User: The target is a bacterial DUF3224 domain-containing protein.

Target sequence: MTTRAESTFTSENSETTPREWTGGSMARTRWLKEFTGDLEGASVVEAIMLQVEPAPGGEAGAIYVGVERFECSLHGRKGSFLLTHNATSLGEETGGEWAIVPGSGRDELTGISGHGEILPDHHFVLEYTLP

Starting minibinder: SNRKIIKRLMLKFVAGTLSEEDKEEFVEALGNNEALQEAVLKRLAEIDPEEAFVRLAVITDEELDEVLKRIGQ

This is the structural model for those sequences.
């Protein structure tokens, strides 16, 4: 049975390191977040925002890959866990997923699994299971 | 096309990699409308960068045109 947690957050970019090459560019980014709601606490996101130029006349691709480490109280349970971020637009394929890293939960969040979603206006939804 | 250029440069802004040279290309793609460029960048700065990147990655040309038209009003 999954449990739904709803929160709002603020975020602050603490680092951005750009790099460009023939055929693409990326930025390594770091975001510091503070959460209020069913999840209360903080997280740090380490991410890569990647753009790939296809062959001449084609479309560019976009890839977002990141890891977020939470230190929080989730419905009153204190602990930490990792969330992967993936968003891809390459040719005809598009999609995104925010997934809890299996085995990453600590303390009262040991065994947590599930996924997340960032919604408009700095809303964050986590759907999770605890053993 | 100009829409593909605009999308690429908006994604660079969100990722923090939009250079001064890129800003010149951006305003040209927007028809040399500096006010529109400023409004677009201000709007993007108001959105969570993860959200903005994901949404822009999958935005259609038609949707982008509608967004730009609304911002330019």
């Amino acid at each position: 049975m999954t449990t739904r947690a709803e929160s709002t957050f603020t975020s602050e970019n603490s680092e951005t390191t750009p790099r460009e090459w023939t055929g693409g560019s990326m930025a390594r980014t770091r975001w510091l977040k503070e959460f209020t709601g069913d999840l209360e606490g903080a997280s740090v996101v380490e991410a890569i925002m990647l753009q790939v130029e296809p062959a001449p006349g084609g479309e560019a691709g976009a890839i977002y890959v990141g890891v977020e480490r939470f230190e929080c109280s989730l419905h009153g349970r204190k602990g930490s866990f990792l969330l992967t971020h993936n968003a891809t637009s390459l040719g005809e394929e598009t999609g995104g997923e925010w997934a809890i890293v299996p085995g990453s939960g600590r303390d009262e969040l040991t065994g947590i699994s599930g996924h997340g979603e960032i919604l408009p206006d700095h809303h964050f939804v986590l759907e999770y299971t605890l053993p | 096309s100009n829409r593909k250029i605009i999308k690429r440069l908006m994604l660079k802004f969100v990722a923090g990699t939009l250079s001064e040279e890129d800003k010149e290309e951006f305003v040209e793609a927007l028809g040399n409308n500096e006010a529109l460029q400023e409004a677009v960048l201000k709007r993007l700065a108001e959105i969570d960068p993860e959200e903005a990147f994901v949404r822009l990655a999958v935005i259609t040309d038609e949707e982008l045109d509608e967004v730009l038209k609304r911002i330019g009003q």

Expert: Each effect comes from comparing predicted complexes, so structures and outcomes alike are computed, not measured.

User: In the binder, what do leucine in place of Lys12 and methionine in place of Phe53 do to affinity?

Expert: Lys12, in helix 1, forms a salt bridge with target Glu20; Phe53, in helix 4, rests against target Met49, Ala62 and Tyr64. The edits lower predicted affinity, so the starting design remains the parent. No reliable pose emerges to show which is responsible.

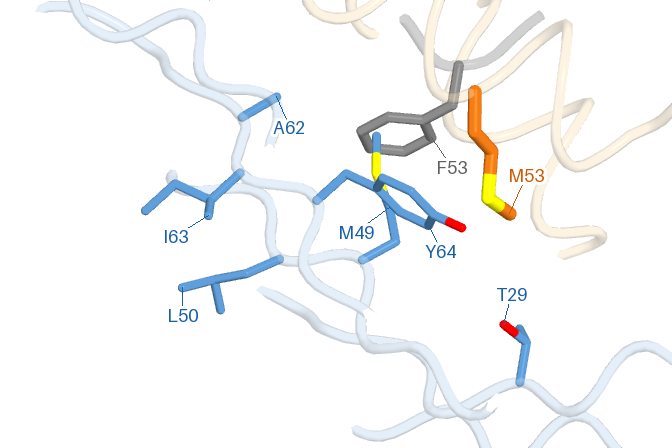
Methionine in place of Phe53 near target Met49, Ala62 and Tyr64, with the old side chain gray, the new orange and target residues blue. Throughout, dashed lines are the polar contacts of just the one model drawn; a bond that most other predictions lack is treated as absent in the text.

User: True or false: with isoleucine in place of both Ala15 and Ala57, the variant binds about as well as the parent.

Expert: Ala15 touches target Met49, and Ala57 makes a backbone hydrogen bond to target Ser89. False: predicted binding is far better, and this becomes the parent. The pose shifts, with Ile15 covering target Met26, Ala27 and Met49 through Gln51, and Ile57 covering target Ala62 through Tyr64 and Ala87 through Ser89. The larger hydrophobic side chains probably fill space alanine leaves empty.

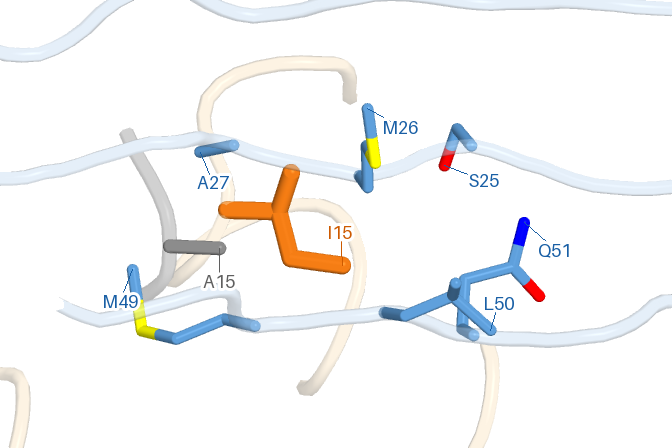
Isoleucine in place of Ala15, near target Met26, Ala27 and Met49.

User: Summarise the consequence of alanine in place of both Val27 and Ile57.

Expert: Val27, in helix 2, has no lasting target contact; Ile57 lies across the target strands bearing Ala62 and Ala87. Predicted binding is greatly reduced. Ala57 regains its hydrogen bond but gives up that packing, the likelier cause.

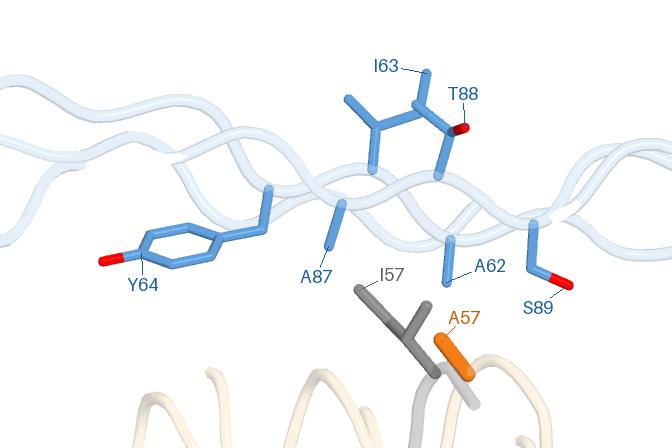
Alanine in place of Ile57, near target Ala62, Ala87 and Ser89.

User: Imagine valine in place of Arg8 and tyrosine in place of Ile15. How would affinity compare?

Expert: Arg8 pairs with target Glu53, and Ile15 nestles against target Ala27 and Met49. Predicted affinity is far lower, with no dependable pose. Tyrosine may be too bulky, and valine cannot form the salt bridge.

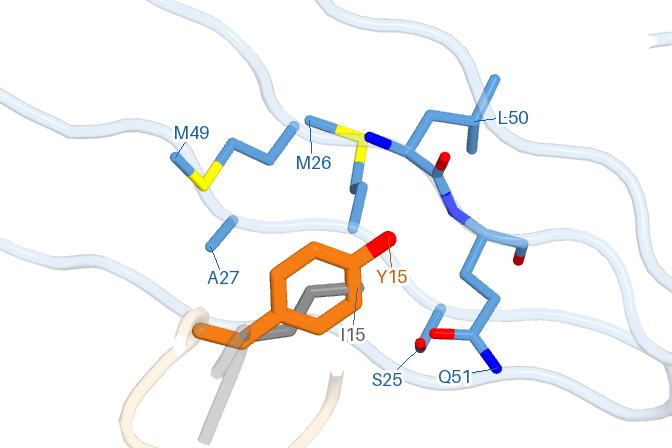
Tyrosine in place of Ile15, near target Ala27, Met49 and Gln51.

User: Where does a variant with glutamate in place of Ala39 and proline in place of Ile57 stand?

Expert: Ala39, in helix 3, makes no steady contact, while Ile57 covers the patch around target Ala87. It is predicted to fall behind the parent. Neither new residue holds the target, the pose moves, and binder Ile15 loses some packing. Proline may distort helix 4.

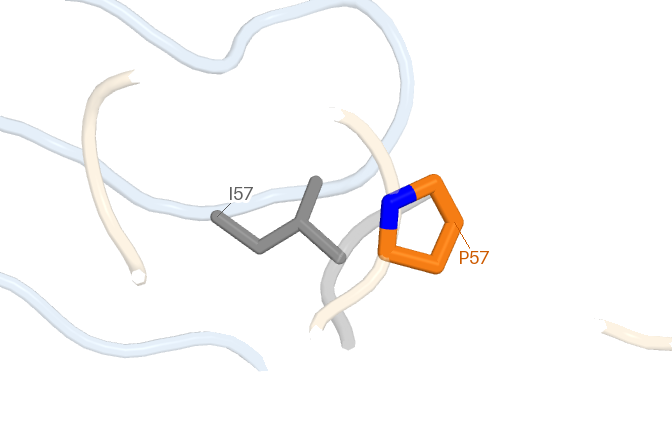
Proline in place of Ile57, with the old binder laid onto the new pose.

User: What do tyrosine in place of Leu11 and isoleucine in place of Glu51 do to affinity?

Expert: Leu11 touches target Ala62; Glu51 meets target Pro120 and hydrogen-bonds to the Asp121 backbone. They raise predicted affinity, and both carry forward. Tyr11 adds target Gln51, and Ile51 settles against target Ile118 and His122. Broader packing or removing a negative charge near Asp121 could explain the gain.

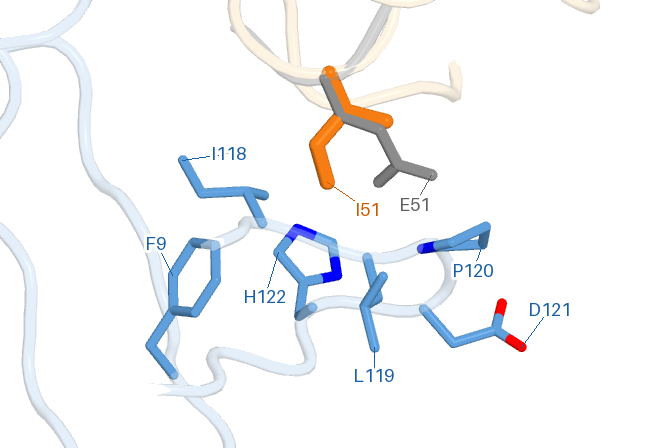
Isoleucine in place of Glu51, near target Ile118, Asp121 and His122.

User: True or false: serine in place of Lys4 and alanine in place of Lys42 leave binding about equal.

Expert: Lys4 forms a salt bridge with target Glu59; Lys42 has no stable target partner. True, as predicted, and the parent stays. Ser4 hydrogen-bonds to the backbone of target Ala60, perhaps offsetting the lost bridge.

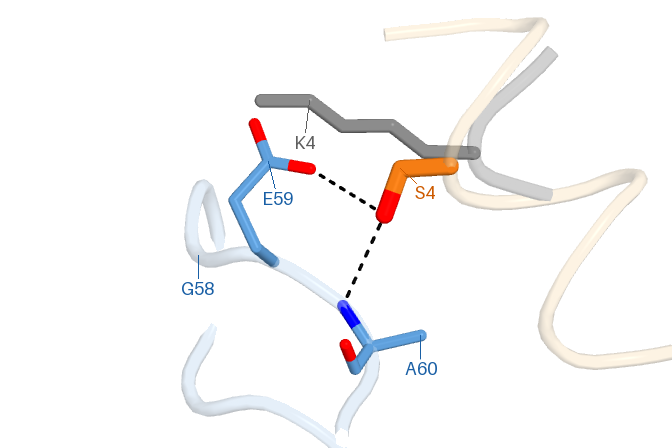
Serine in place of Lys4, near target Glu59 and Ala60.

User: Summarise the consequence of isoleucine in place of Lys4 and phenylalanine in place of Glu50.

Expert: Lys4 pairs with target Glu59; Glu50 pairs with target Lys33 and hydrogen-bonds to target Tyr64 and His85. Predicted binding is sharply reduced, and the pose is uncertain. Since position 4 tolerates serine, losing Glu50's polar network seems the likelier cause.

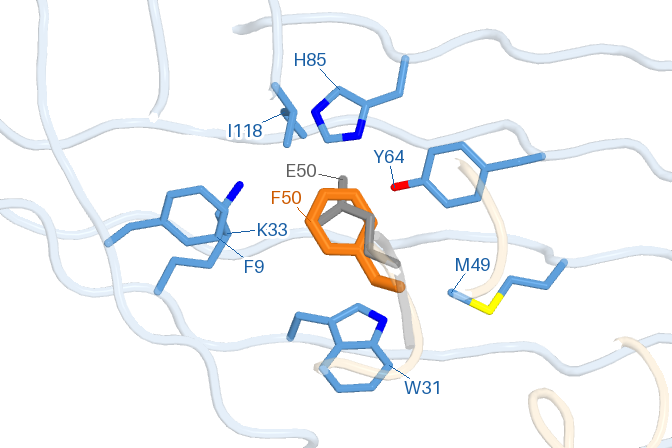
Phenylalanine in place of Glu50, near target Lys33, Tyr64 and His85.

User: Imagine isoleucine in place of Tyr11 and asparagine in place of Phe53. How would affinity compare?

Expert: Tyr11 lies against target Gln51 and Ala62, and Phe53 against target Met49, Leu50, Ala62 and Tyr64. Expected affinity is far lower. No convincing pose forms, possibly because removing both rings strips packing from this largely hydrophobic surface.

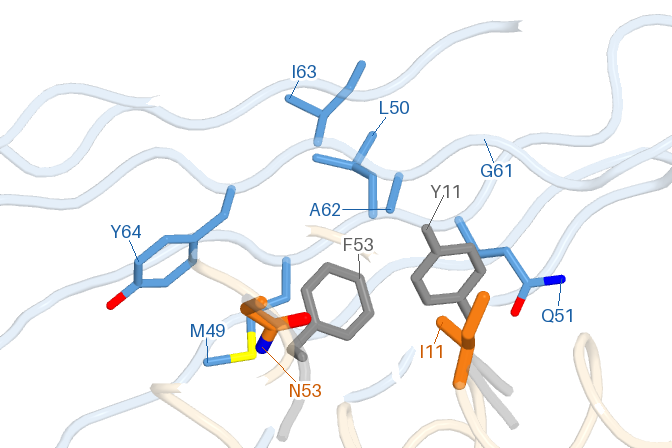
Isoleucine in place of Tyr11 and asparagine in place of Phe53, near target Gln51, Ala62 and Tyr64.

User: Where do histidine in place of Lys12 and lysine in place of Asp48 leave the binder?

Expert: Lys12 grazes target Ser25 and Gln51; Asp48, in a loop, touches target His122. Far behind the parent in predicted binding, with no settled pose. These modest contacts do not explain so large a loss.

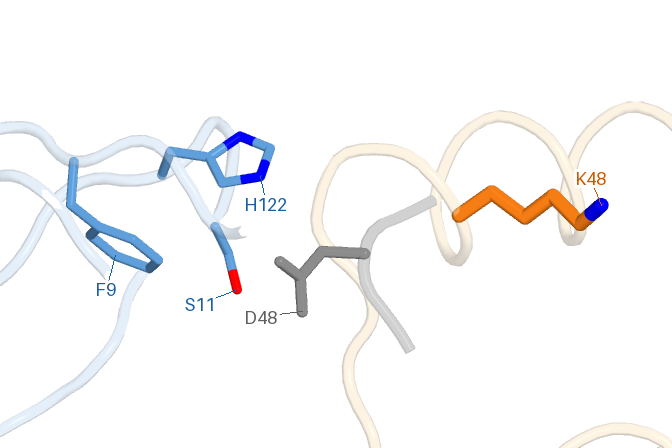
Lysine in place of Asp48, laid onto the parent's pose near target Phe9, Ser11 and His122.

User: What do methionine in place of Arg8 and tyrosine in place of Pro49 do to affinity?

Expert: Arg8 pairs with target Glu53 and touches Ala60; Pro49 sits against target Trp31. They lower predicted affinity. Met8 reaches Glu53 without a salt bridge, and Tyr49 only brushes target Trp31 and Met49. Losing either the charge or proline's compact fit could matter.

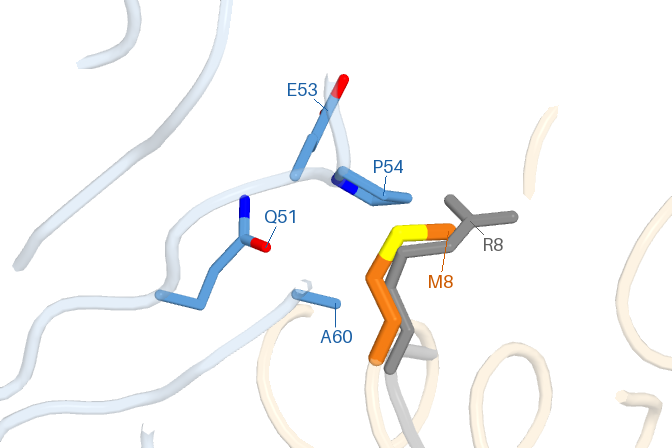
Methionine in place of Arg8, near target Glu53 and Ala60.

User: True or false: methionine in place of Tyr11 and tryptophan in place of Glu50 leave binding about equal.

Expert: Tyr11 contacts target Gln51 and Ala62; Glu50 bonds with target Lys33, Tyr64 and His85. False: predicted binding is worse. Met11 keeps the same partners, while Trp50 leans on target Phe9, Trp31, Lys33 and Tyr64. That packing probably cannot replace glutamate's polar bonds.

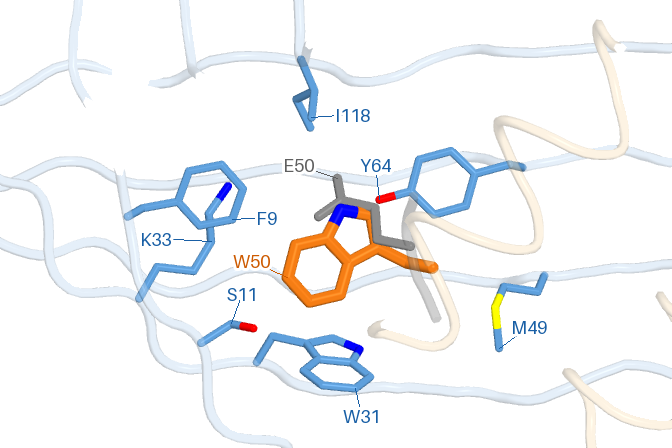
Tryptophan in place of Glu50, near target Phe9, Trp31 and Lys33.

User: Summarise the consequence of threonine in place of Tyr11 and leucine in place of Phe53.

Expert: Both rings meet the target around Ala62. Predicted binding is greatly reduced, without a trustworthy pose. Two smaller side chains likely leave this surface poorly covered.

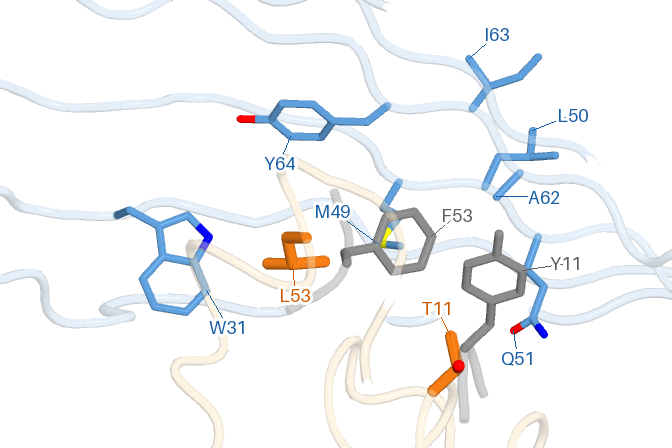
Threonine in place of Tyr11 and leucine in place of Phe53, near target Met49, Gln51 and Ala62.

User: Imagine glutamate in place of Ala35 and phenylalanine in place of Val58. How would affinity compare?

Expert: Ala35, in helix 3, has no regular target contact, and Val58 just reaches target Thr94. Predicted affinity is higher, making this the parent. Phe58 spreads over target Ala87, Thr94 and Gly95, whose small size probably leaves room for a ring. Glu35 gains no contact, though it could contribute indirectly.

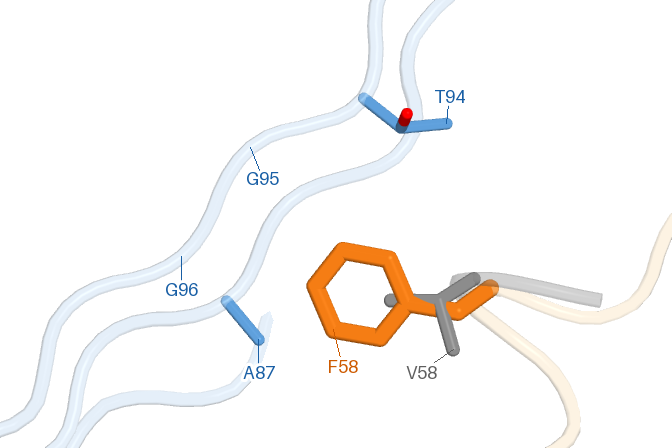
Phenylalanine in place of Val58, near target Ala87, Thr94 and Gly95.

User: Where does a variant with glutamine in place of Arg8 and phenylalanine in place of Ile57 stand?

Expert: Arg8 touches target Gln51 and pairs with Glu53; Ile57 covers target Ala62 and Ala87 through Ser89. It is predicted to trail the parent by far. Gln8 touches only target Ala60, while Phe57 keeps isoleucine's partners and adds target Ile63. Binder Phe58 loses target Ala87, so crowding may compound the missing salt bridge.

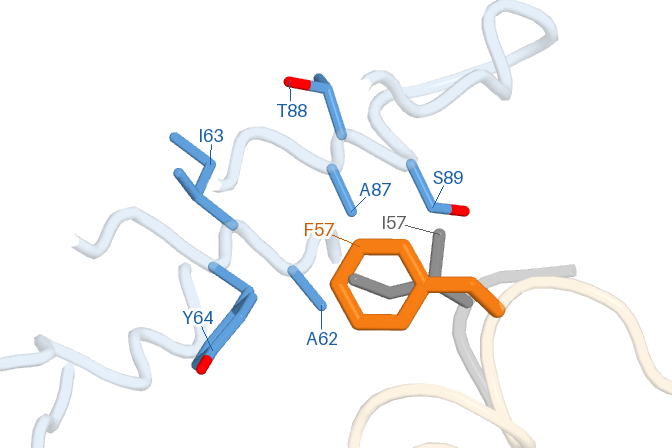
Phenylalanine in place of Ile57, near target Ala62, Ile63 and Ala87.

User: What do arginine in place of Lys12 and leucine in place of Phe53 do to affinity?

Expert: Lys12 touches target Gln51; Phe53 spans target Met49, Leu50, Ala62 and Tyr64. They lower predicted affinity. Arg12 gains a salt bridge to target Glu20 and hydrogen bonds to target Ser25 and Gln51, but Leu53 misses Leu50 and Ala62. The lost packing seems to outweigh the new bonds.

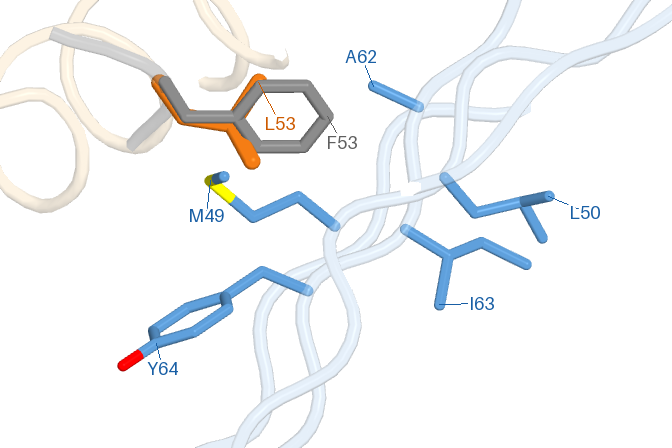
Leucine in place of Phe53, near target Met49, Leu50, Ala62 and Tyr64.

User: True or false: glutamate in place of Tyr11 and leucine in place of Ile57 leave binding about equal.

Expert: Tyr11 meets target Gln51 and Ala62; Ile57 meets target Ala62 and Ala87 through Ser89. False: predicted binding is far worse. Glu11 loses Ala62, while Leu57 retains isoleucine's partners, adding target Ile63 and a backbone hydrogen bond to Ser89. Trading a ring for a charge may be the main cost, though leucine's shape could also matter.

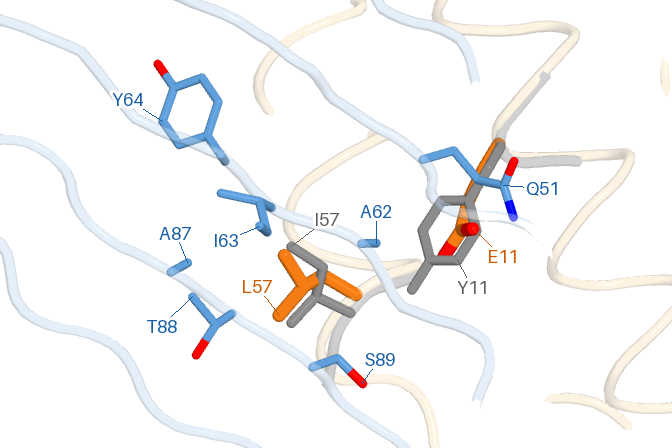
Glutamate in place of Tyr11 and leucine in place of Ile57, near target Gln51, Ala62 and Ser89.

User: Which design is best overall, and what does this target want?

Expert: The parent carrying Tyr11, Ile15, Glu35, Ile51, Ile57 and Phe58 is best, with a confidently modelled interface and far better predicted binding than the start.

Final sequence: SNRKIIKRLMYKFVIGTLSEEDKEEFVEALGNNEELQEAVLKRLAEIDPEIAFVRLIFITDEELDEVLKRIGQ

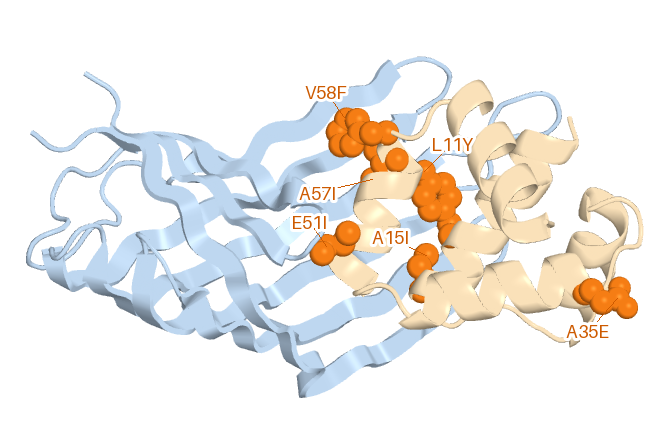
The final complex, with the target pale blue, the binder pale orange and side chains that differ from the start as orange spheres.

The predictions favor binder helices 1 and 4 laying well-fitted hydrophobic side chains across the target's strands: isoleucine at 15, 51 and 57, and aromatic rings at 11, 53 and 58. They also favor keeping binder Glu50 for target Lys33, Tyr64 and His85, and binder Arg8 for target Glu53, whereas binder Lys4's salt bridge appears replaceable.

Because the edits come in pairs, each position's preference is an inference. The predictions argue against shrinking the rings at 11 and 53, removing the charge at 8 or 50, and putting tyrosine at 15 or alanine, proline or phenylalanine at 57.